The surface this binder covers on a bacterial spermine/spermidine acetyltransferase combines a small hydrophobic patch, several acidic side chains and a neighboring stretch that carries an arginine.

Target sequence: MRPPGVHLREITDVNREAVRALRVRREQKQFVASVSRSLKQATQSPEANPWYRAVYLGDEPVGFVMLSWKPPAGPYEGRHFIWRLLVDKHHQRRGIGRETLTQIAALVRADGATELLTSYDPGDGEPWPFYQKFGFEPTGEIDDGEIVLRLTFPDE

The starting design is an 86-residue minibinder: GILKIKLSNGDILEVKVKEKILPDSDELVRVFQAVYKSKKGILYYIVFKEDEKGKYSLFIRSPEQTIYLDLDSLEEVIKIIDKVLN

A model of the two together, with the target as the first chain:
């Protein structure tokens, strides 16, 4: 049974500061940029065609997700790449990350994609087990020191 | 850039090198990366990073093992890579 009440919202002037206040555990900071850095990077990288949402549990912001959504050029041209996925340290281990990824995969598949990409920075405490359990597999590529992963959608 | 490492088995490992700013800080590191396929067909993912103090973190992953090590020099990194890939 999925955790009830997980859903995605746009980030607006009303919720921006609450979403920017979300924090991962200290040991996870090396693997994922903060929301503030991610939002700044989105404004600085329009060519990556950034797409992002706040993750909510009920009326509470609990996470953040950002994709590069079919950029017109570059190594992920025309593809969907998870650029950031984080859950606030006080809400982890409750299936929120997995449910967020389930909803993202559904949106990407509905957009006509046959796959969803991401990468991870290897190290002790890395997010690889999370992606592996979800069904991602290494592509054989390393990009900017990160192991590139692919989730392949079944036909039809 | 490219760093070439000659392995004891005679192979040349071509290691791509570039600079990266770490996600949580302004620290600039050099990132070294390679994918190596052994003669037996085993695929190794190799990443190591040099920080601003000249210290290294080394990651090697294959189906049979994963290695994470903090090392003091490129010389030590190369020795470990050679040992693991042979």
């Amino acid at each position: 049974m999925r955790p009830p009440g997980v859903h995605l919202r746009e980030i607006t002037d009303v919720n921006r500061e609450a979403v920017r206040a979300l924090r991962v555990r200290r040991e996870q900071k090396q693997f994922v940029a903060s929301v503030s850095r991610s939002l700044k990077q989105a404004t600085q990288s329009p060519e990556a065609n950034p797409w992002y949402r706040a993750v909510y549990l009920g009326d509470e912001p609990v996470g953040f997700v950002m994709l590069s959504w079919k950029p017109p050029a570059g190594p992920y041209e025309g593809r969907h790449f998870i650029w950031r996925l984080l859950v606030d340290k006080h809400h982890q281990r409750r299936g929120i990350g997995r449910e967020t990824l389930t909803q993202i995969a559904a949106l990407v598949r509905a957009d006509g994609a046959t796959e969803l990409l991401t990468s991870y920075d290897p190290g002790d405490g890395e997010p690889w087990p999370f992606y592996q359990k979800f069904g991602f597999e290494p592509t054989g590529e390393i990009d900017d020191g990160e192991i590139v992963l692919r989730l392949t959608f079944p036909d039809e | 850039g490219i760093l070439k490492i000659k392995l004891s088995n005679g192979d040349i490992l071509e290691v791509k090198v570039k600079e990266k700013i770490l996600p949580d800080s302004d620290e600039l590191v050099r990132v070294f990366q390679a994918v190596y396929k052994s003669k037996k067909g085993i695929l190794y993912y190799i990443v190591f990073k040099e920080d601003e103090k000249g210290k290294y973190s080394l990651f090697i992953r294959s189906p049979e093992q994963t290695i994470y090590l903090d090392l003091d020099s490129l010389e030590e990194v190369i020795k470990i890579i050679d040992k693991v890939l042979n």

All structures here are modeled, so every effect on binding is a prediction, not a measurement.

The binder's strands lie across the target's P122, I142 and I147, with target acids D121, E126, D144 and E146 nearby. A binder loop reaches the target's K29 and R37. Each step makes one or more swaps in the parent sequence, meaning the best design so far.

## Step 1: V47T

With V47T, in the binder's fourth strand, the design ranks far worse. The valine rests against the target's P122, I142 and G145, while the threonine variant has no reliably modeled placement. Threonine is about the same size, so the likely cost is a hydroxyl in nonpolar surroundings. The parent sequence stays.

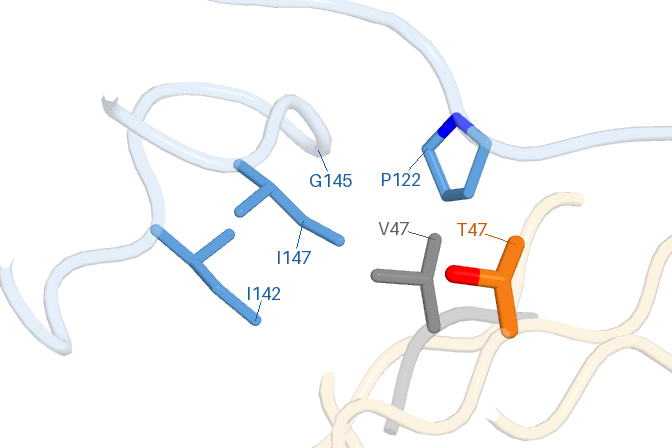
V47T near target P122, I142, G145 and I147, with the old side chain gray, the new one orange and target residues blue. Here and below, any dashes link polar atoms that lie close in one sampled model; the description keeps to bonds found in a majority of the models.

## Step 2: V47I and Y68F

Pairing V47I with Y68F, in the sixth strand, gives what is expected to be a stronger binder. Isoleucine meets the same target residues as valine and may fill the space more fully. Phenylalanine gives up tyrosine's hydrogen bonds to the target's E126 and G123 backbone, and lies against P122 and G123. Either swap could be responsible, and both enter the parent sequence.

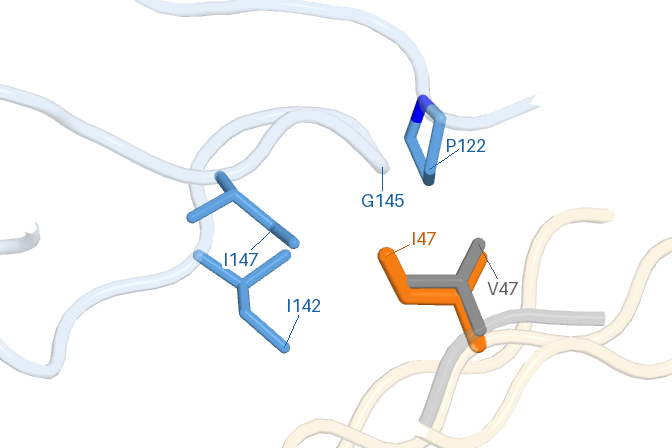
V47I beside target P122, I142, G145 and I147.

## Step 3: P23K

The loop swap P23K ranks better. Proline touches the target's A33, whereas lysine runs along F31 and V32, hydrogen-bonds to the F31 backbone and forms salt bridges with D121 and E146. Its backbone still bonds to target R37. Elsewhere, binder K20 gains a salt bridge to D121, and binder S25 a backbone bond to R37. A long, positive side chain seems to suit this acidic neighborhood, and K23 is carried forward.

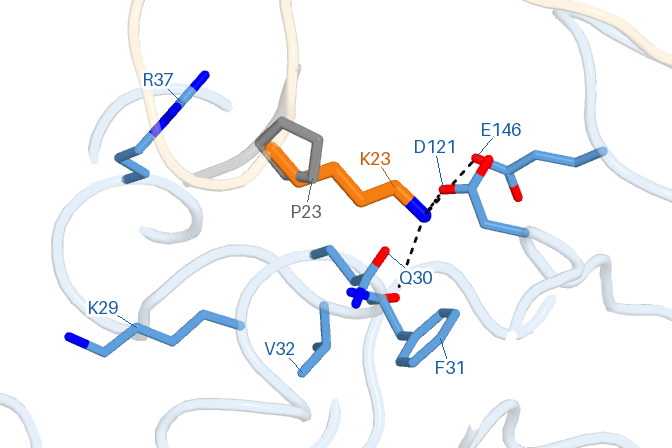
P23K with target residues including F31, V32, R37, D121 and E146.

## Step 4: K20M

After K20M, in the second strand, the design is expected to be a weaker binder. Methionine still touches the target's D144, but loses lysine's hydrogen bond to that backbone and its salt bridges to D121 and E146. Binder K23 also loses its bridge to D121. The charged tip probably matters more than length alone, and the parent sequence keeps lysine.

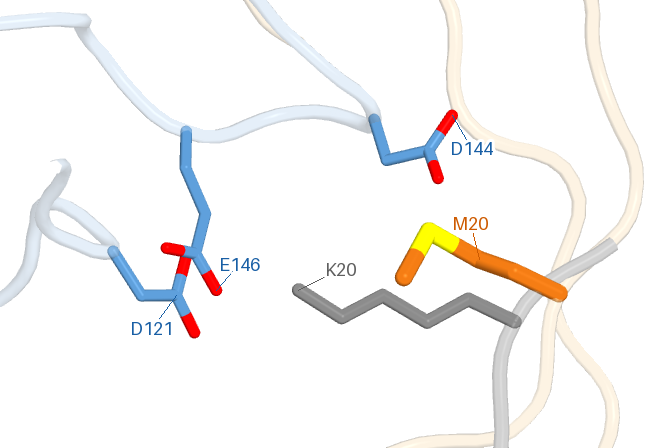
K20M among target D121, D144 and E146.

## Step 5: L22F and Y45F

Together, L22F in the loop and Y45F in the fourth strand rank far worse. Binder residue 22 loses its backbone bond to target R37. Binder F45 stays on the hydrophobic patch but lacks the hydroxyl that bonds to the target's G140 backbone. The binder's K20 and K23 also let go of target D121, and K23 of the F31 backbone. The damage could come from either site, and neither swap is kept.

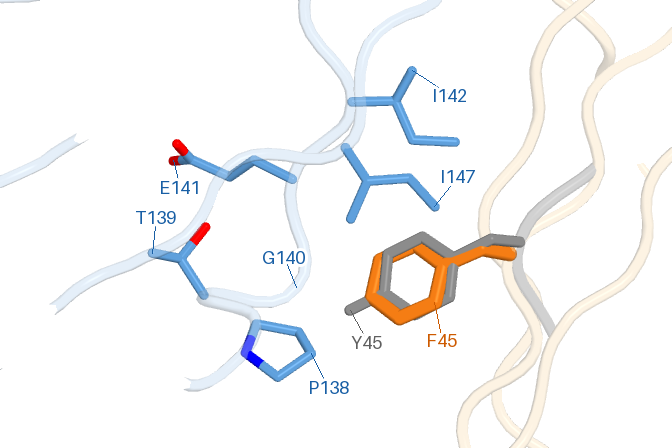
Y45F beside target P138 through I142, and I147.

## Step 6: V31N and I47T

Combining V31N, in the third strand, with I47T is expected to make a much weaker binder. Binder position 31 only grazes the target in either form. Threonine 47 retains target I142 but loses P122 and G145, and binder L22 and S25 lose their backbone bonds to R37. Given step 1, threonine is the likelier culprit, though it is not isolated here. Both swaps are dropped.

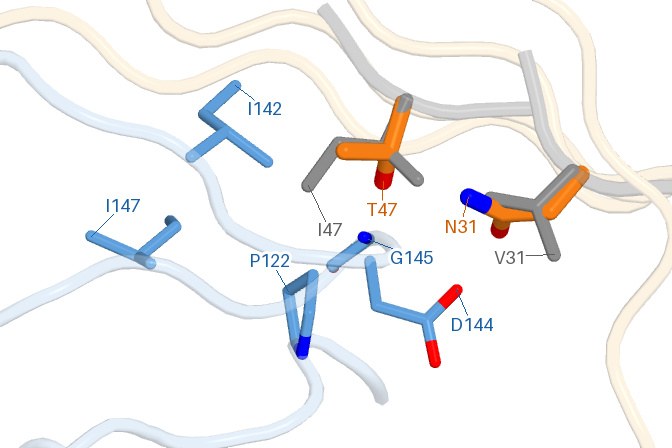
I47T and V31N with target P122, I142, D144, G145 and I147.

## Step 7: E19G and K23E

This step makes E19G, in the second strand, along with K23E, and ranks worse. Binder E19 has little contact to lose. Glutamate 23 finds a salt bridge with target R84 but gives up lysine's contacts with F31, V32, D121 and E146, and neighboring loop bonds to R37 disappear. A negative charge plausibly fits poorly near the target's acids, and glycine may also loosen the strand. The parent sequence is unchanged.

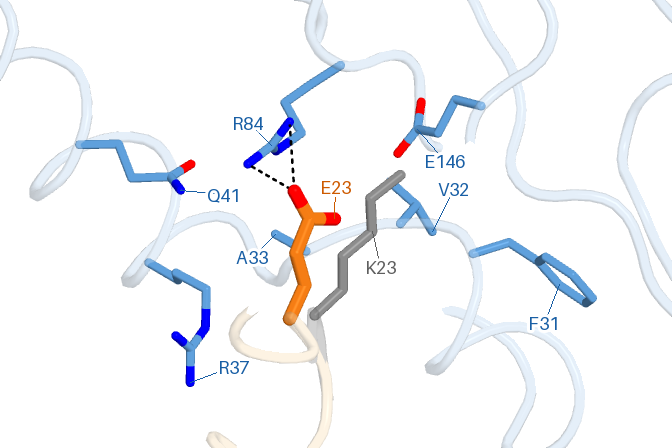
K23E with target residues including F31, V32, R37, R84 and E146.

## Step 8: K23P and F68Y

Restoring two starting residues through K23P and F68Y yields a design expected to be a weaker binder. Proline keeps the backbone bond to target R37 but none of lysine's side-chain contacts, in line with step 3. Tyrosine makes no lasting contact here, whereas phenylalanine touches target G123, but its share of the decline is unclear. The parent sequence retains K23 and F68.

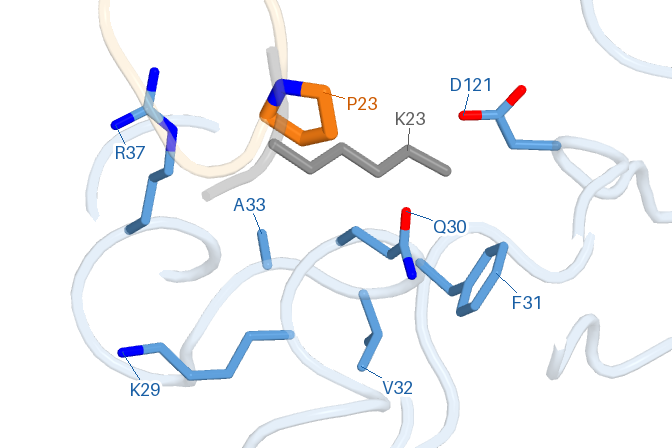
K23P near target K29 through A33, R37 and D121.

## Step 9: E19Y

On its own, E19Y ranks about the same. Both glutamate and tyrosine merely brush the target's D144, which may be why so different a side chain is tolerated. The swap is not adopted.

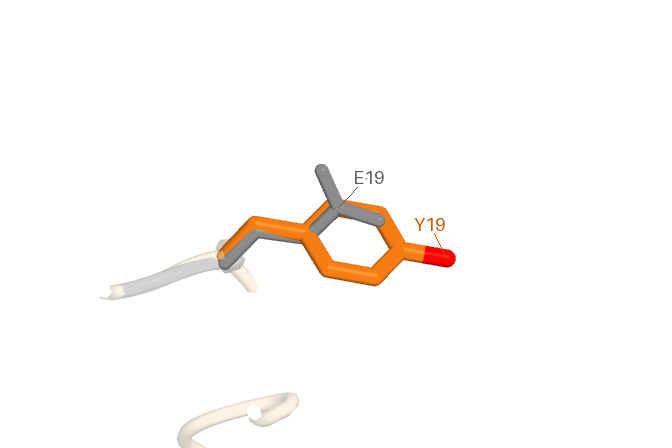
E19Y, with no target residue close enough to be drawn.

## Step 10: L22Y and R61Y

The design with L22Y and the fifth-strand swap R61Y ranks far worse. Binder R61 hydrogen-bonds to target Y120 and pairs with E126, and tyrosine trades both for contact with W128. Binder Y22 bonds to target D121 in place of the backbone link to R37, while binder K23 loses its salt bridges. A new bridge from binder D24 to R37 apparently cannot make up for these losses. Blame cannot be divided between the swaps, and both are discarded.

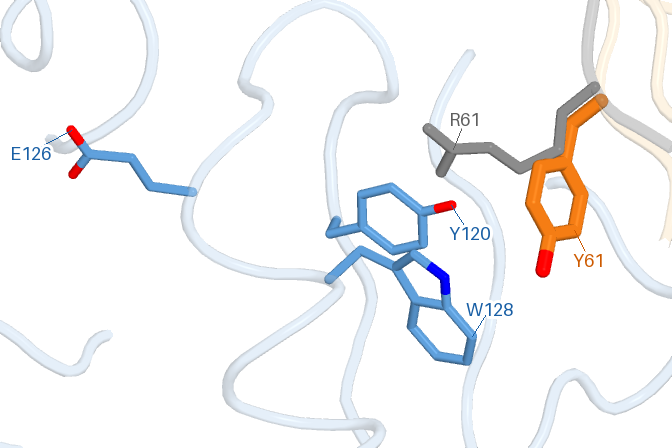
R61Y beside target Y120, E126 and W128.

## Step 11: K18H and I21E

Two second-strand swaps, K18H and I21E, produce what is expected to be a stronger binder. Histidine stays against target D144, with a hydrogen bond replacing lysine's salt bridge, and binder K20 picks up a bridge to that acid. Where isoleucine hardly reaches target R37, glutamate forms a salt bridge with it. Better charge matching is a reasonable reading, though the credit belongs to the pair. Both join the parent sequence.

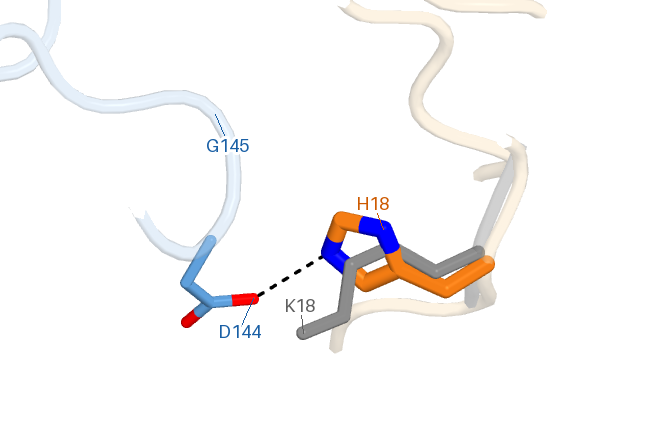
K18H next to target D144 and G145.

## Step 12: K20I and Y45E

With K20I and Y45E, the design ranks far worse. No dependable bound arrangement emerges, so we can reason only from what is removed. Binder K20 pairs with target D144 and E146, which isoleucine cannot do. Binder Y45 covers target G140, I142 and I147, where glutamate would presumably put a charge against nonpolar surface. Neither swap survives.

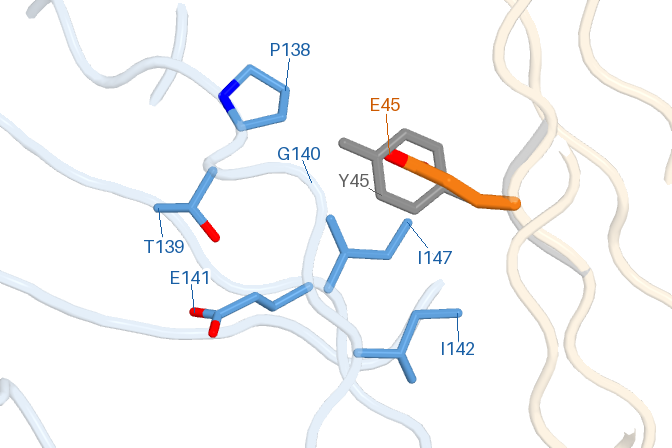
Y45E, laid onto the parent sequence's pose, near target P138 through I142, and I147.

## Step 13: D24S and F68L

Making D24S in the loop alongside F68L leaves the ranking essentially level. Serine touches target K29 as aspartate does. Leucine shifts from the target's P122 and G123 to G123 and D124, and binder D26 loses a salt bridge to R37. Both positions look tolerant, although opposing effects could cancel. The parent sequence stands.

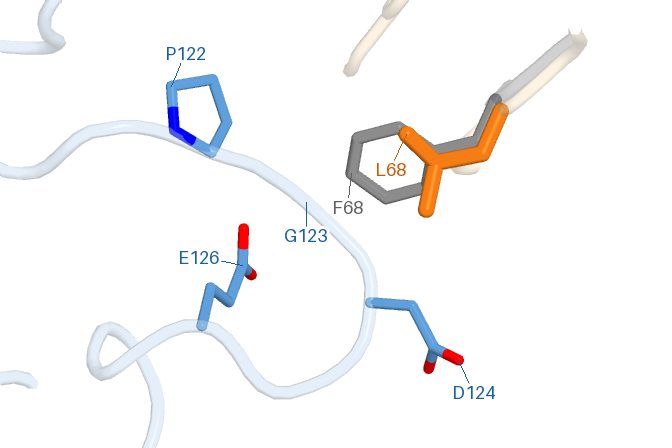
F68L beside target P122, G123, D124 and E126.

## Step 14: K23P and I47V

A design carrying K23P and I47V is expected to be a weaker binder. Valine touches the same target residues as isoleucine. Proline lies against target Q30, F31 and V32, but loses the hydrogen bond to F31 and the salt bridge to E146, while binder L22 releases R37. The contacts point toward position 23 without clearing the smaller valine. Both swaps are set aside.

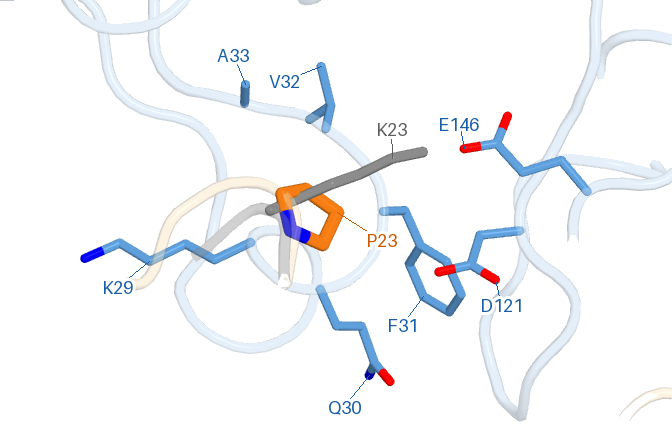
K23P with target K29 through A33, D121 and E146.

## Step 15: K23R and D26S

The loop swaps K23R and D26S rank worse. Arginine preserves the bridge to target E146, but loses the F31 hydrogen bond and brings its charge near the target's positive R84. Serine gives up aspartate's bridge to target R37, and binder E21 and L22 lose their links to that residue too. Repulsion, a looser hold on R37 or both may explain the result, and neither swap is retained.

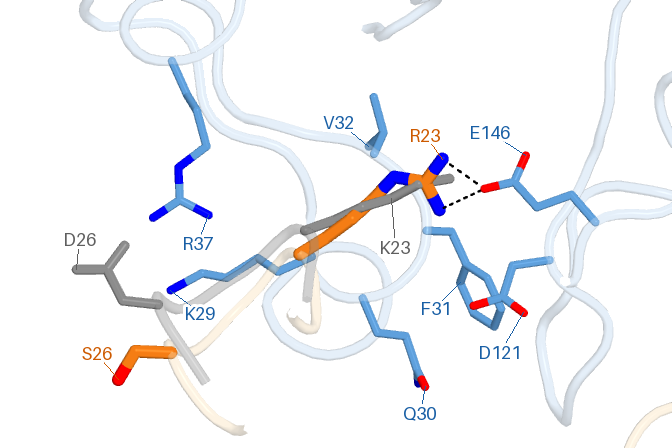
K23R and D26S with target residues including F31, V32, R37 and E146.

## What this target wants

The best design comes from step 11. It carries K18H, I21E, P23K, V47I and Y68F, ranks far better than the start and has a confidently predicted interface.

Final sequence: GILKIKLSNGDILEVKVHEKELKDSDELVRVFQAVYKSKKGILYYIIFKEDEKGKYSLFIRSPEQTIFLDLDSLEEVIKIIDKVLN

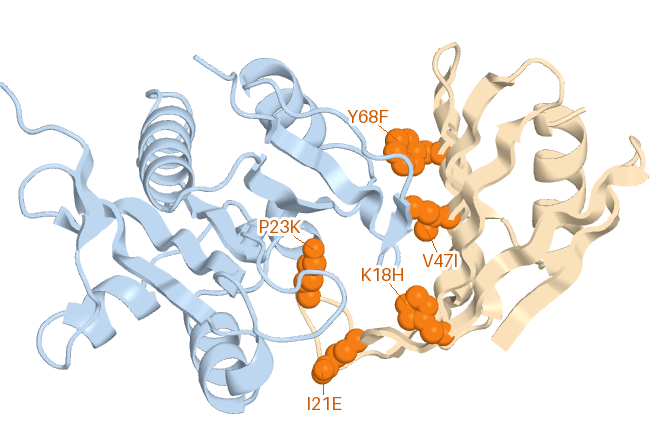
The final complex, with the target pale blue, the binder pale orange and side chains that differ from the start as orange spheres.

The predictions favor nonpolar cover for the target's P122, I142 and I147, supplied by binder I47, F59 and Y45, whose hydroxyl also reaches the target's G140 backbone. Binder F68 sits at the edge, where leucine also seems acceptable.

Around that center, they favor complementary charges: binder K20 and K23 facing target D144 and E146, binder R61 facing E126, and binder E21 and D26 facing R37, which the loop backbone also holds. Binder H18 adds a hydrogen bond to D144. The binder's Q33, V35, K49 and F59 make contacts too, but their importance is untested.

Single swaps argue against threonine at binder position 47, methionine at 20 and proline at 23. Paired swaps argue, less directly, against aromatic rings at 22, glutamate or arginine at 23, and replacing Y45 or R61. Overall, the predictions favor keeping the central contact nonpolar and preserving the salt bridges and backbone hydrogen bonds around it.